Target, a DUF6036 domain-containing protein from Leptospirillum: MNITNIHSLNECLVFAKNQAFPIGLIVIGGVAMELYGLPRGTMDIDAEISCDSDFYEALVHHLKEKGIQFNIGDNIDHWGVVPLPSGYRERARRIFEDHGTEVKILDPLDFIFSKLRRGVAQDMEDALAVARHFALSSQDVSDHTNKVNFPLSDETFLFKKRLRQFLAILEKDSDQQGKNPV

Starting binder, a 68-residue minibinder: MEEEEREFDRIARILQSGDLSDEEFEEAFSELVGLQFLIVRRLPPGDPRRERLQEVVVDIFSDWHDSQ

A model of the two together, with the target as the first chain:
């Protein structure tokens, strides 16, 4: 079944409105990419949700009844061993507000770091697409690294290795383009 | 006059017209949000355009939502 991303997001909003229970969403993943203007073809809703726990169960049930695939949780910071850059909730940008219900989209820099956490081939491709789309330099990404509270873990070493590879690619892009009139 | 700001205003006017199919709305709205991010990252801290662009985006989505 072909369900577009904005309509799937709107199903959450309509349900919340009908139940008179405000929710907060921070949209990530493929839905965020499409809302950045990068078509991805994903059907899933990936988001952090803030709502009453009773409403969460009702929402999950509703989405399943509609055949909408989703991955939602109350703390996306914990979806990996390396946390997201601190302050990601405040950097997220609002695109909807109505009677206490709010939808925000993860900042592109925070999105890149969310992809580096797992860092398989598709994640790296997504992160590069976002960096190129928004003309984010290796310096922009490197400076943003200062917001990450790195744990004492082997995962930190692996993350930093992926980050170095990512930065090297962005450095090469800069050298070849010089400028981009967009 | 920034090219991205002119394009944002053009797309906002199209979205505000109310003549778009749902698919056309989704495409145009996604482009609008992408432009919002592109513009905002270049703005100085505390620039009032940051909030103004957000209000336009929120109003457009809210109006579309209400029409559904």
């Amino acid at each position: 079944m072909n369900i577009t991303n904005i309509h799937s997001l709107n199903e959450c909003l309509v349900f919340a409105k009908n139940q008179a229970f405000p929710i907060g969403l921070i949209v990530i993943g493929g839905v965020a990419m499409e809302l950045y203007g990068l078509p991805r073809g994903t059907m899933d809703i990936d988001a952090e949700i803030s709502c009453d726990s009773d409403f969460y169960e009702a929402l999950v049930h509703h989405l399943k009844e509609k055949g909408i695939q989703f991955n939602i949780g109350d703390n996306i910071d914990h979806w990996g061993v390396v946390p997201l850059p601190s302050g990601y909730r405040e950097r997220a940008r609002r695109i909807f507000e109505d009677h206490g219900t709010e939808v925000k989209i993860l900042d592109p820099l925070d999105f890149i770091f969310s992809k580096l956490r797992r860092g398989v081939a598709q994640d790296m491709e997504d992160a590069l697409a976002v960096a190129r789309h928004f003309a984010l330099s290796s310096q922009d990404v490197s400076d943003h690294t200062n917001k990450v509270n790195f744990p004492l873990s082997d995962e930190t070493f692996l993350f930093k290795k992926r980050l170095r590879q990512f930065l090297a690619i962005l450095e090469k892009d800069s050298d070849q383009q010089g400028k981009n009139p967009v | 006059m920034e090219e991205e700001e002119r394009e944002f205003d053009r797309i906002a006017r199209i979205l505000q017209s109310g003549d778009l199919s749902d698919e056309e709305f989704e495409e145009a709205f996604s482009e609008l949000v992408g432009l919002q991010f592109l513009i905002v990252r270049r703005l100085p801290p505390g620039d009032p355009r940051r909030e103004r662009l957000q209000e336009v985006v929120v109003d457009i989505f809210s109006d579309w939502h209400d029409s559904q």

The target's site combines helical residues (including Ile6, Leu13, Leu35, Tyr36 and Phe134) with a strand running from Arg93 to Asp98. The binder meets it with its second and third helices. Every structure and binding outcome here is computed rather than measured.

## Trial 1

Problem: Is predicted binding worse or better with Phe29Glu + Gln54Arg?

Solution: Far worse. Binder Phe29 lies against target Ile6, Leu35 and Ile95, while binder Gln54 hydrogen-bonds to target Arg94's backbone. The variant cannot be placed reliably. Burying a charge or crowding target arginines with another could be responsible.

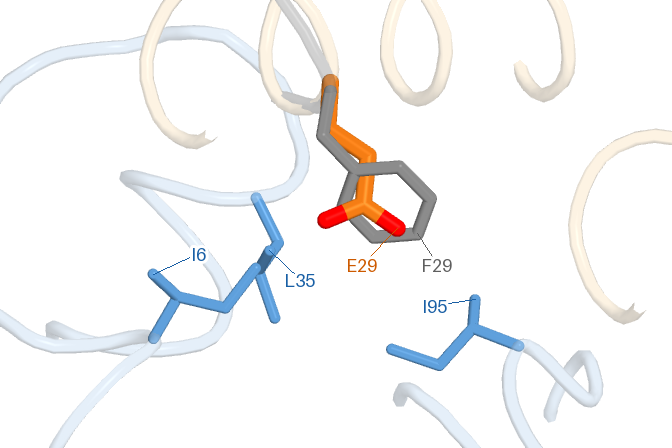
Phe29Glu, overlaid on the earlier pose near target Ile6, Leu35 and Ile95, with the old side chain gray, the new orange and target residues blue. Only one of the repeated predictions is pictured each time, with dashes for its possible hydrogen bonds; the discussion ignores those that don't recur across predictions.

## Trial 2

Problem: What is the expected binding outcome of Phe29Ile + Leu38Gln?

Solution: Probably unchanged binding. Binder Ile29 only grazes target Ile6. Binder Gln38 keeps leucine's contact with target Phe134 and adds a hydrogen bond to His133's backbone, so gains may offset losses.

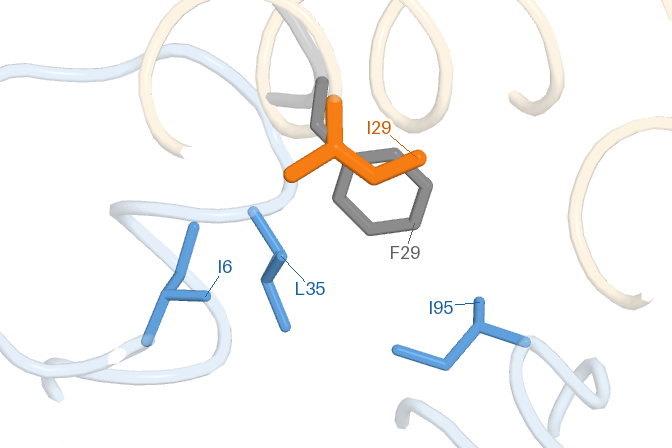
Phe29Ile with target Ile6, Leu35 and Ile95.

## Trial 3

Problem: Does Gln54Asn raise, lower or preserve predicted binding?

Solution: It preserves it. The shorter amide in the binder's third helix loses the hydrogen bond to target Arg94's backbone, suggesting that this bond is dispensable.

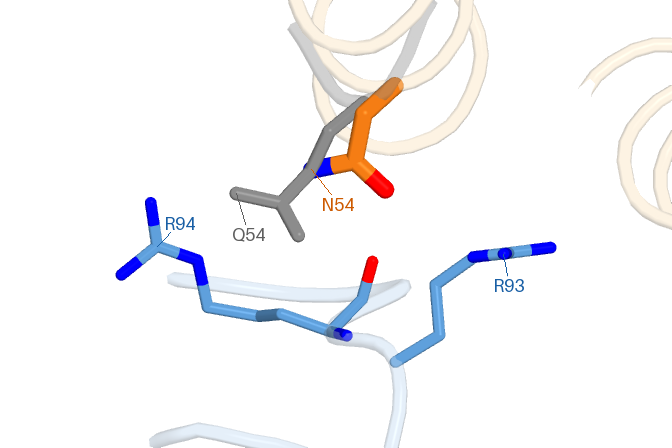
Gln54Asn with target Arg93 and Arg94.

## Trial 4

Problem: Is Phe29Ser a help, a hindrance or neither for modelled binding?

Solution: A large hindrance. Serine makes no lasting target contact, and binder Val33 also loses target Leu35 and Ile95. Since isoleucine is tolerated in trial 2, this patch probably needs hydrophobic bulk, though not necessarily a ring.

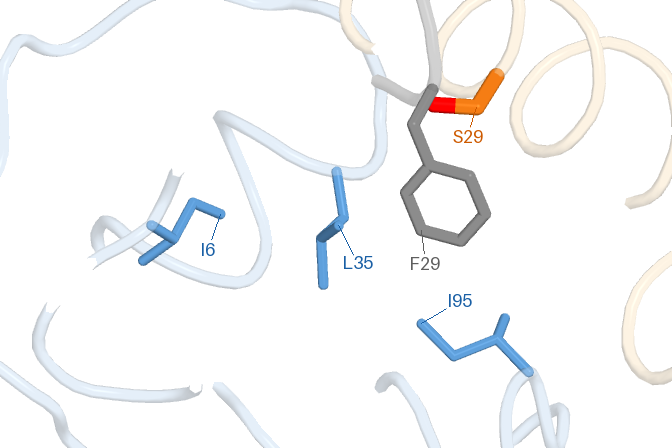
Phe29Ser with target Ile6, Leu35 and Ile95.

## Trial 5

Problem: Is Asp22His predicted to gain or lose affinity?

Solution: Likely neither. Binder Asp22, early in the second helix, touches target His7, whereas histidine finds no stable partner. This peripheral contact seems to contribute little.

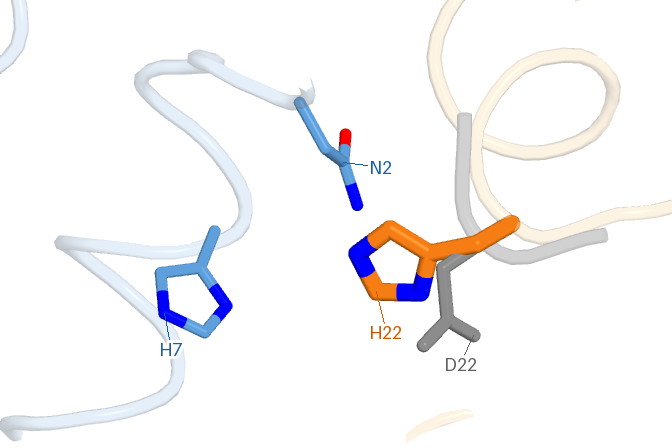
Asp22His with target Asn2 and His7.

## Trial 6

Problem: Is predicted binding worse or better with Phe61Ala?

Solution: Far worse. Binder Phe61 nestles among target Ile6, Leu9, Leu13, Ile95 and Phe96, spanning helix and strand. With alanine, no trustworthy binding arrangement emerges, probably because a methyl group cannot fill this hydrophobic pocket.

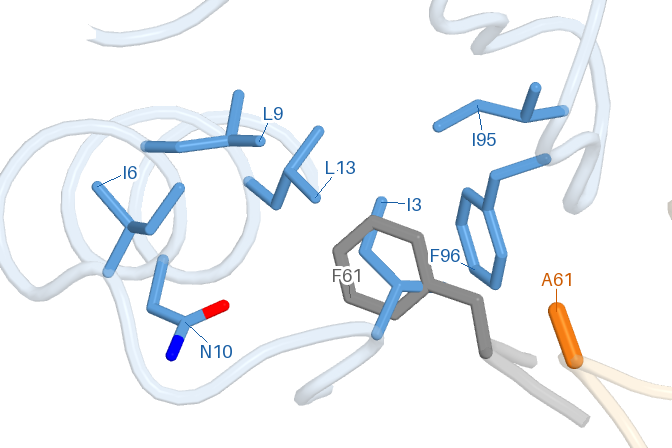
Phe61Ala with target Ile6, Leu9, Leu13, Ile95 and Phe96.

## Trial 7

Problem: What is the expected binding outcome of Val40Asp?

Solution: Probably improved binding. Binder Val40 merely rests against target Arg93. Aspartate keeps that contact and adds a salt bridge, so charge pairing likely explains the gain. This variant becomes the running best.

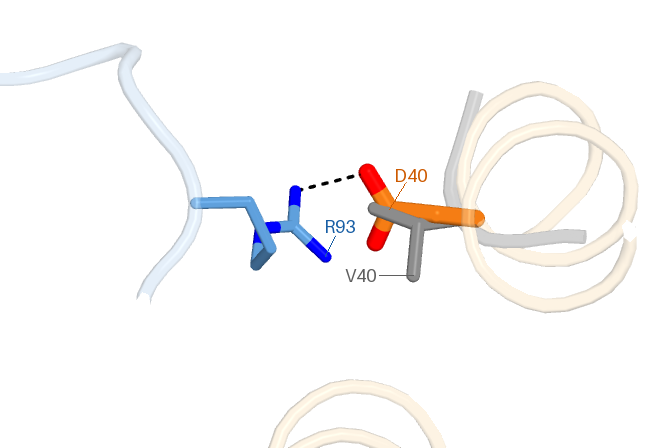
Val40Asp with target Arg93.

## Trial 8

Problem: Does Gln54Glu raise, lower or preserve predicted binding?

Solution: It preserves it. Both binder side chains lie against target Arg94, and glutamate forms no salt bridge there. A nearby opposite charge is apparently not enough, so Gln54 stays.

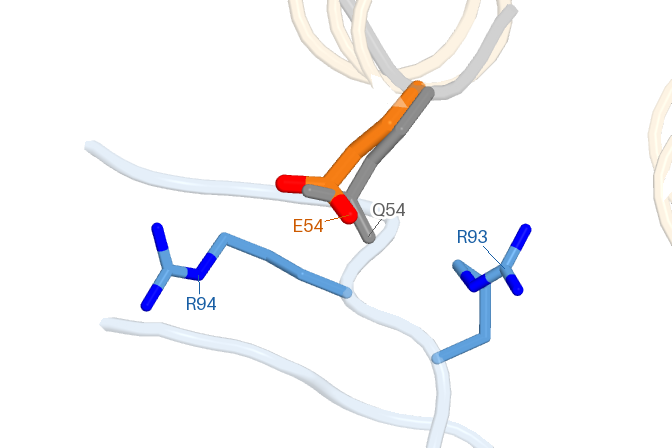
Gln54Glu with target Arg93 and Arg94.

## Trial 9

Problem: Is Leu38Arg + Asp40Glu a help, a hindrance or neither for modelled binding?

Solution: Neither, really. Binder Arg38 still touches target Phe134 and adds a hydrogen bond to His133's backbone, without evident benefit. Binder Glu40 maintains the salt bridge to target Arg93.

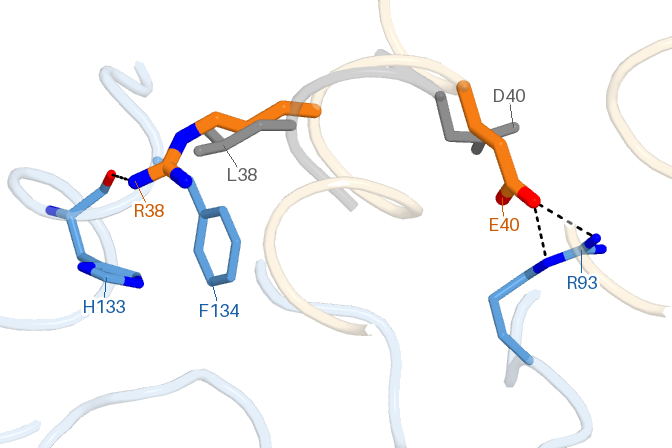
Leu38Arg + Asp40Glu with target Arg93, His133 and Phe134.

## Trial 10

Problem: Is Gly34Gln + Asp66Asn predicted to gain or lose affinity?

Solution: Likely neither. Where binder Gly34 makes only faint contact, glutamine reaches target Tyr36 and Gly37 and hydrogen-bonds to His133 and Leu35's backbone. Binder Asn66 trades a salt bridge with target Lys17 for a hydrogen bond, while removing a like charge near target Asp98. These effects may cancel.

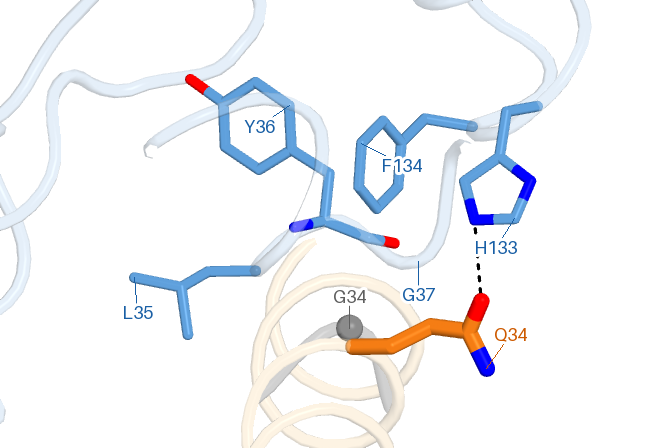
Gly34Gln with target Leu35, Tyr36, Gly37 and His133.

## Trial 11

Problem: Is predicted binding worse or better with Leu38Val?

Solution: Neither; unchanged. The smaller valine still meets target Phe134, as leucine, glutamine and arginine do. Binder position 38 appears undemanding.

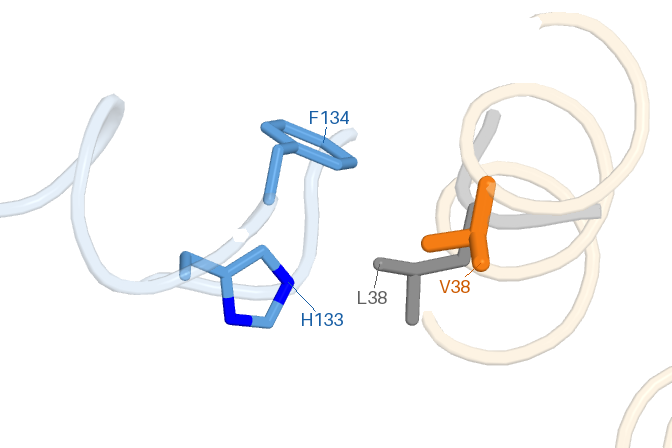
Leu38Val with target His133 and Phe134.

## Trial 12

Problem: What is the expected binding outcome of Phe37Leu?

Solution: Probably improved binding. Binder Leu37 keeps the ring's contacts with target Tyr36, Arg93, Ile105 and Phe134 but loses Pro108. The contacts do not explain the gain, though a smaller, flexible hydrophobe may fit more comfortably. Leu37 joins Asp40 in the running best.

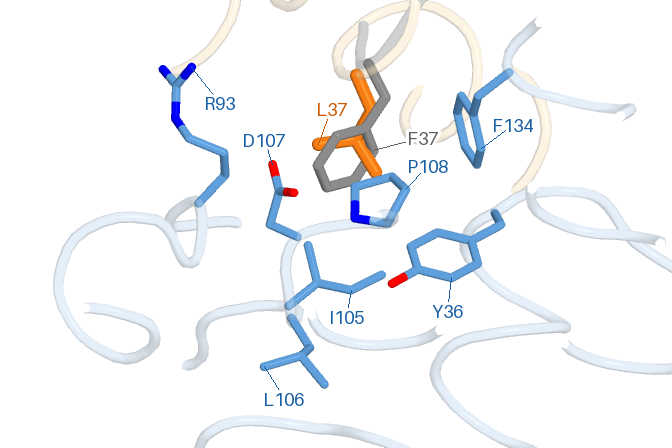
Phe37Leu with target Tyr36, Arg93, Ile105, Pro108 and Phe134.

## Trial 13

Problem: Does Glu26Trp + Ser30Asp raise, lower or preserve predicted binding?

Solution: It preserves it. Binder Glu26 hydrogen-bonds to target Thr4 and pairs with target Arg40, but sits near the like-charged target Glu34. Tryptophan exchanges these for contact with target Met1, keeping Ile6. Binder Asp30 moves serine's hydrogen bond from target Glu34's backbone to Met1's. Binder Phe25, Phe29 and Phe61 all lose target Ile6, perhaps offsetting any benefit.

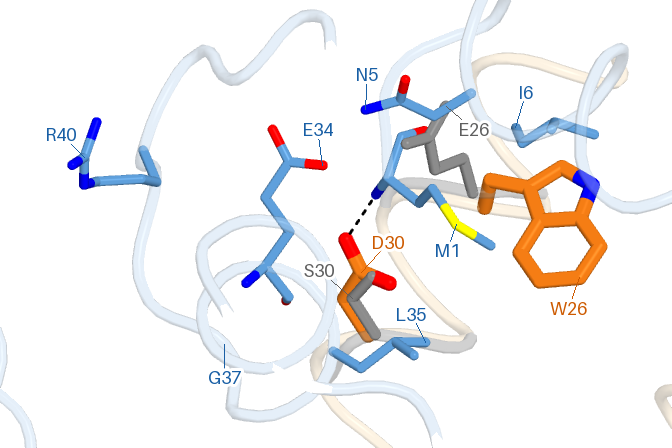
Glu26Trp + Ser30Asp with target Met1, Ile6, Glu34, Leu35 and Arg40.

## Trial 14

Problem: Is Glu26Ala + Gln36Met a help, a hindrance or neither for modelled binding?

Solution: A help. Binder Ala26 touches target Met1 and Ile6, shedding both the salt bridge to target Arg40 and the like-charge encounter with target Glu34. Binder Met36 settles against target Arg93, which glutamine only brushes. Binder Asp22 gains target Ile3 and binder Ser30 gains target Met1, although binder Phe29 loses target Ile6.

Reduced repulsion and closer packing are both plausible, and neither mutation can be credited alone. Both enter the running best.

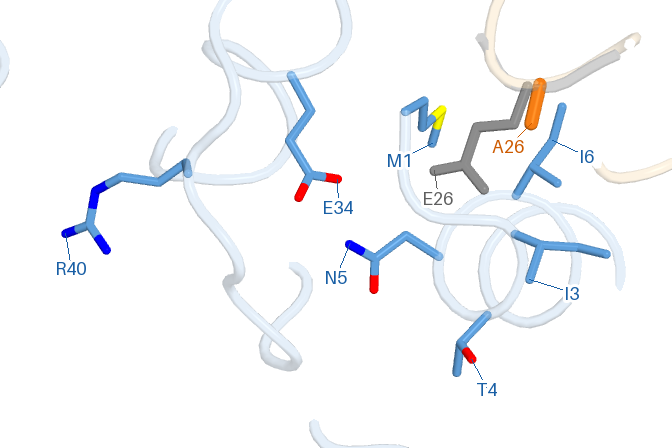
Glu26Ala with target Met1, Thr4, Ile6, Glu34 and Arg40.

## Trial 15

Problem: Is Glu27Arg predicted to gain or lose affinity?

Solution: Likely neither. Both binder side chains only skim target Met1, so reversing the charge at this fringe position probably matters little.

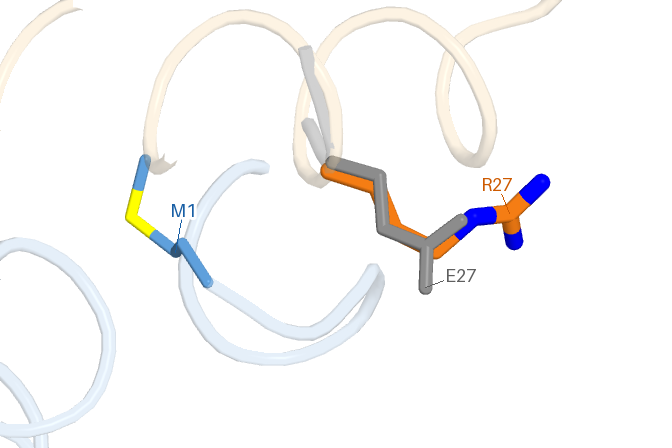
Glu27Arg with target Met1.

## Trial 16

Problem: Is predicted binding worse or better with Asp40Glu?

Solution: Neither; unchanged. Glutamate keeps the salt bridge and lies along target Arg93, while binder Met36 loses its contact there. As in trial 9, the charge seems more important than side-chain length.

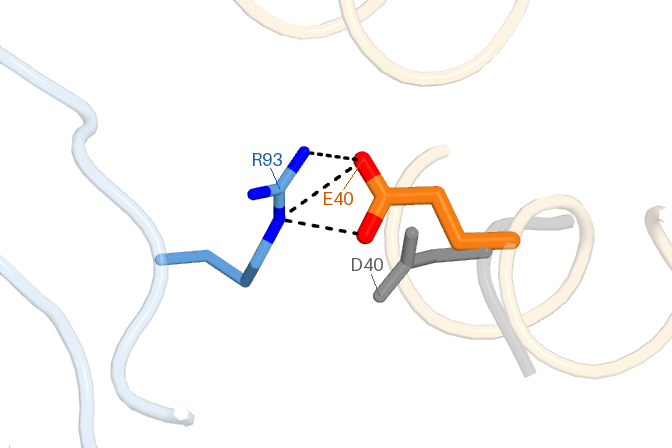
Asp40Glu with target Arg93.

## Trial 17

Problem: What is the expected binding outcome of Phe25Tyr + Gly34Lys?

Solution: Probably unchanged binding. Binder Tyr25 retains phenylalanine's contact with target Ile6. Unlike glycine, binder Lys34 lies firmly against target Tyr36, His133 and Phe134. Possible offsets include binder Ser30 losing its hydrogen bond to target Glu34's backbone and binder Asp22 losing target His7.

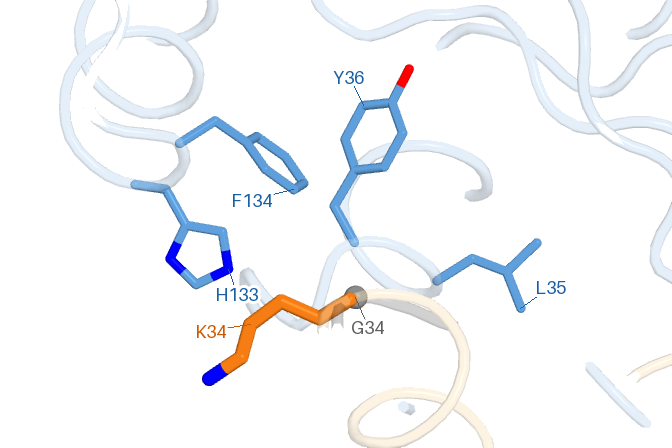
Gly34Lys with target Leu35, Tyr36, His133 and Phe134.

## The resulting design

The overall best comes from trial 14 and carries Glu26Ala + Gln36Met + Phe37Leu + Val40Asp. It is predicted to bind far better than the start, with a confidently modelled interface.

Final binder: MEEEEREFDRIARILQSGDLSDEEFAEAFSELVGLMLLIDRRLPPGDPRRERLQEVVVDIFSDWHDSQ

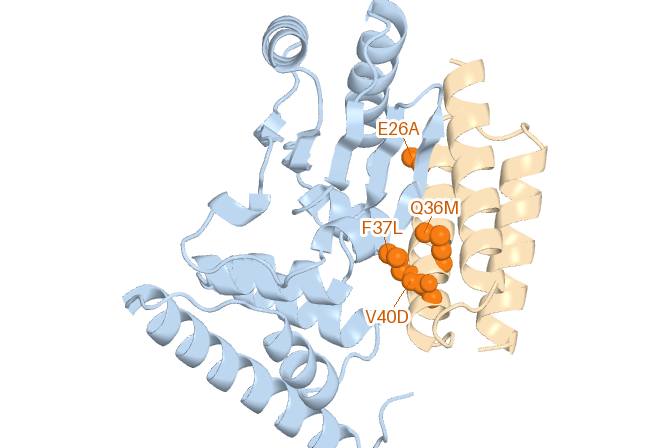
The final complex, with the target pale blue, the binder pale orange and side chains differing from the start as orange spheres.

## What this target wants

The predictions favor a hydrophobic center: a large side chain such as binder Phe61 in the pocket of target Leu9, Leu13, Ile95 and Phe96, and binder Phe29 against target Leu35 and Ile95. Binder Val33, Val57, Val58, Trp64 and His65 surround these anchors, and binder Arg41 pairs with target Asp140, but none of these is varied here.

Around target Arg93, the predictions favor an acid of either length at binder position 40, and leucine over phenylalanine at 37. Binder Ala26 and Met36 are favored as a pair. Binder positions 22, 27, 34, 38 and 54 tolerate several changes without predicted gain, even when hydrogen bonds are added.

Above all, the predictions argue against small or polar residues at binder position 29, and against shrinking Phe61 to alanine.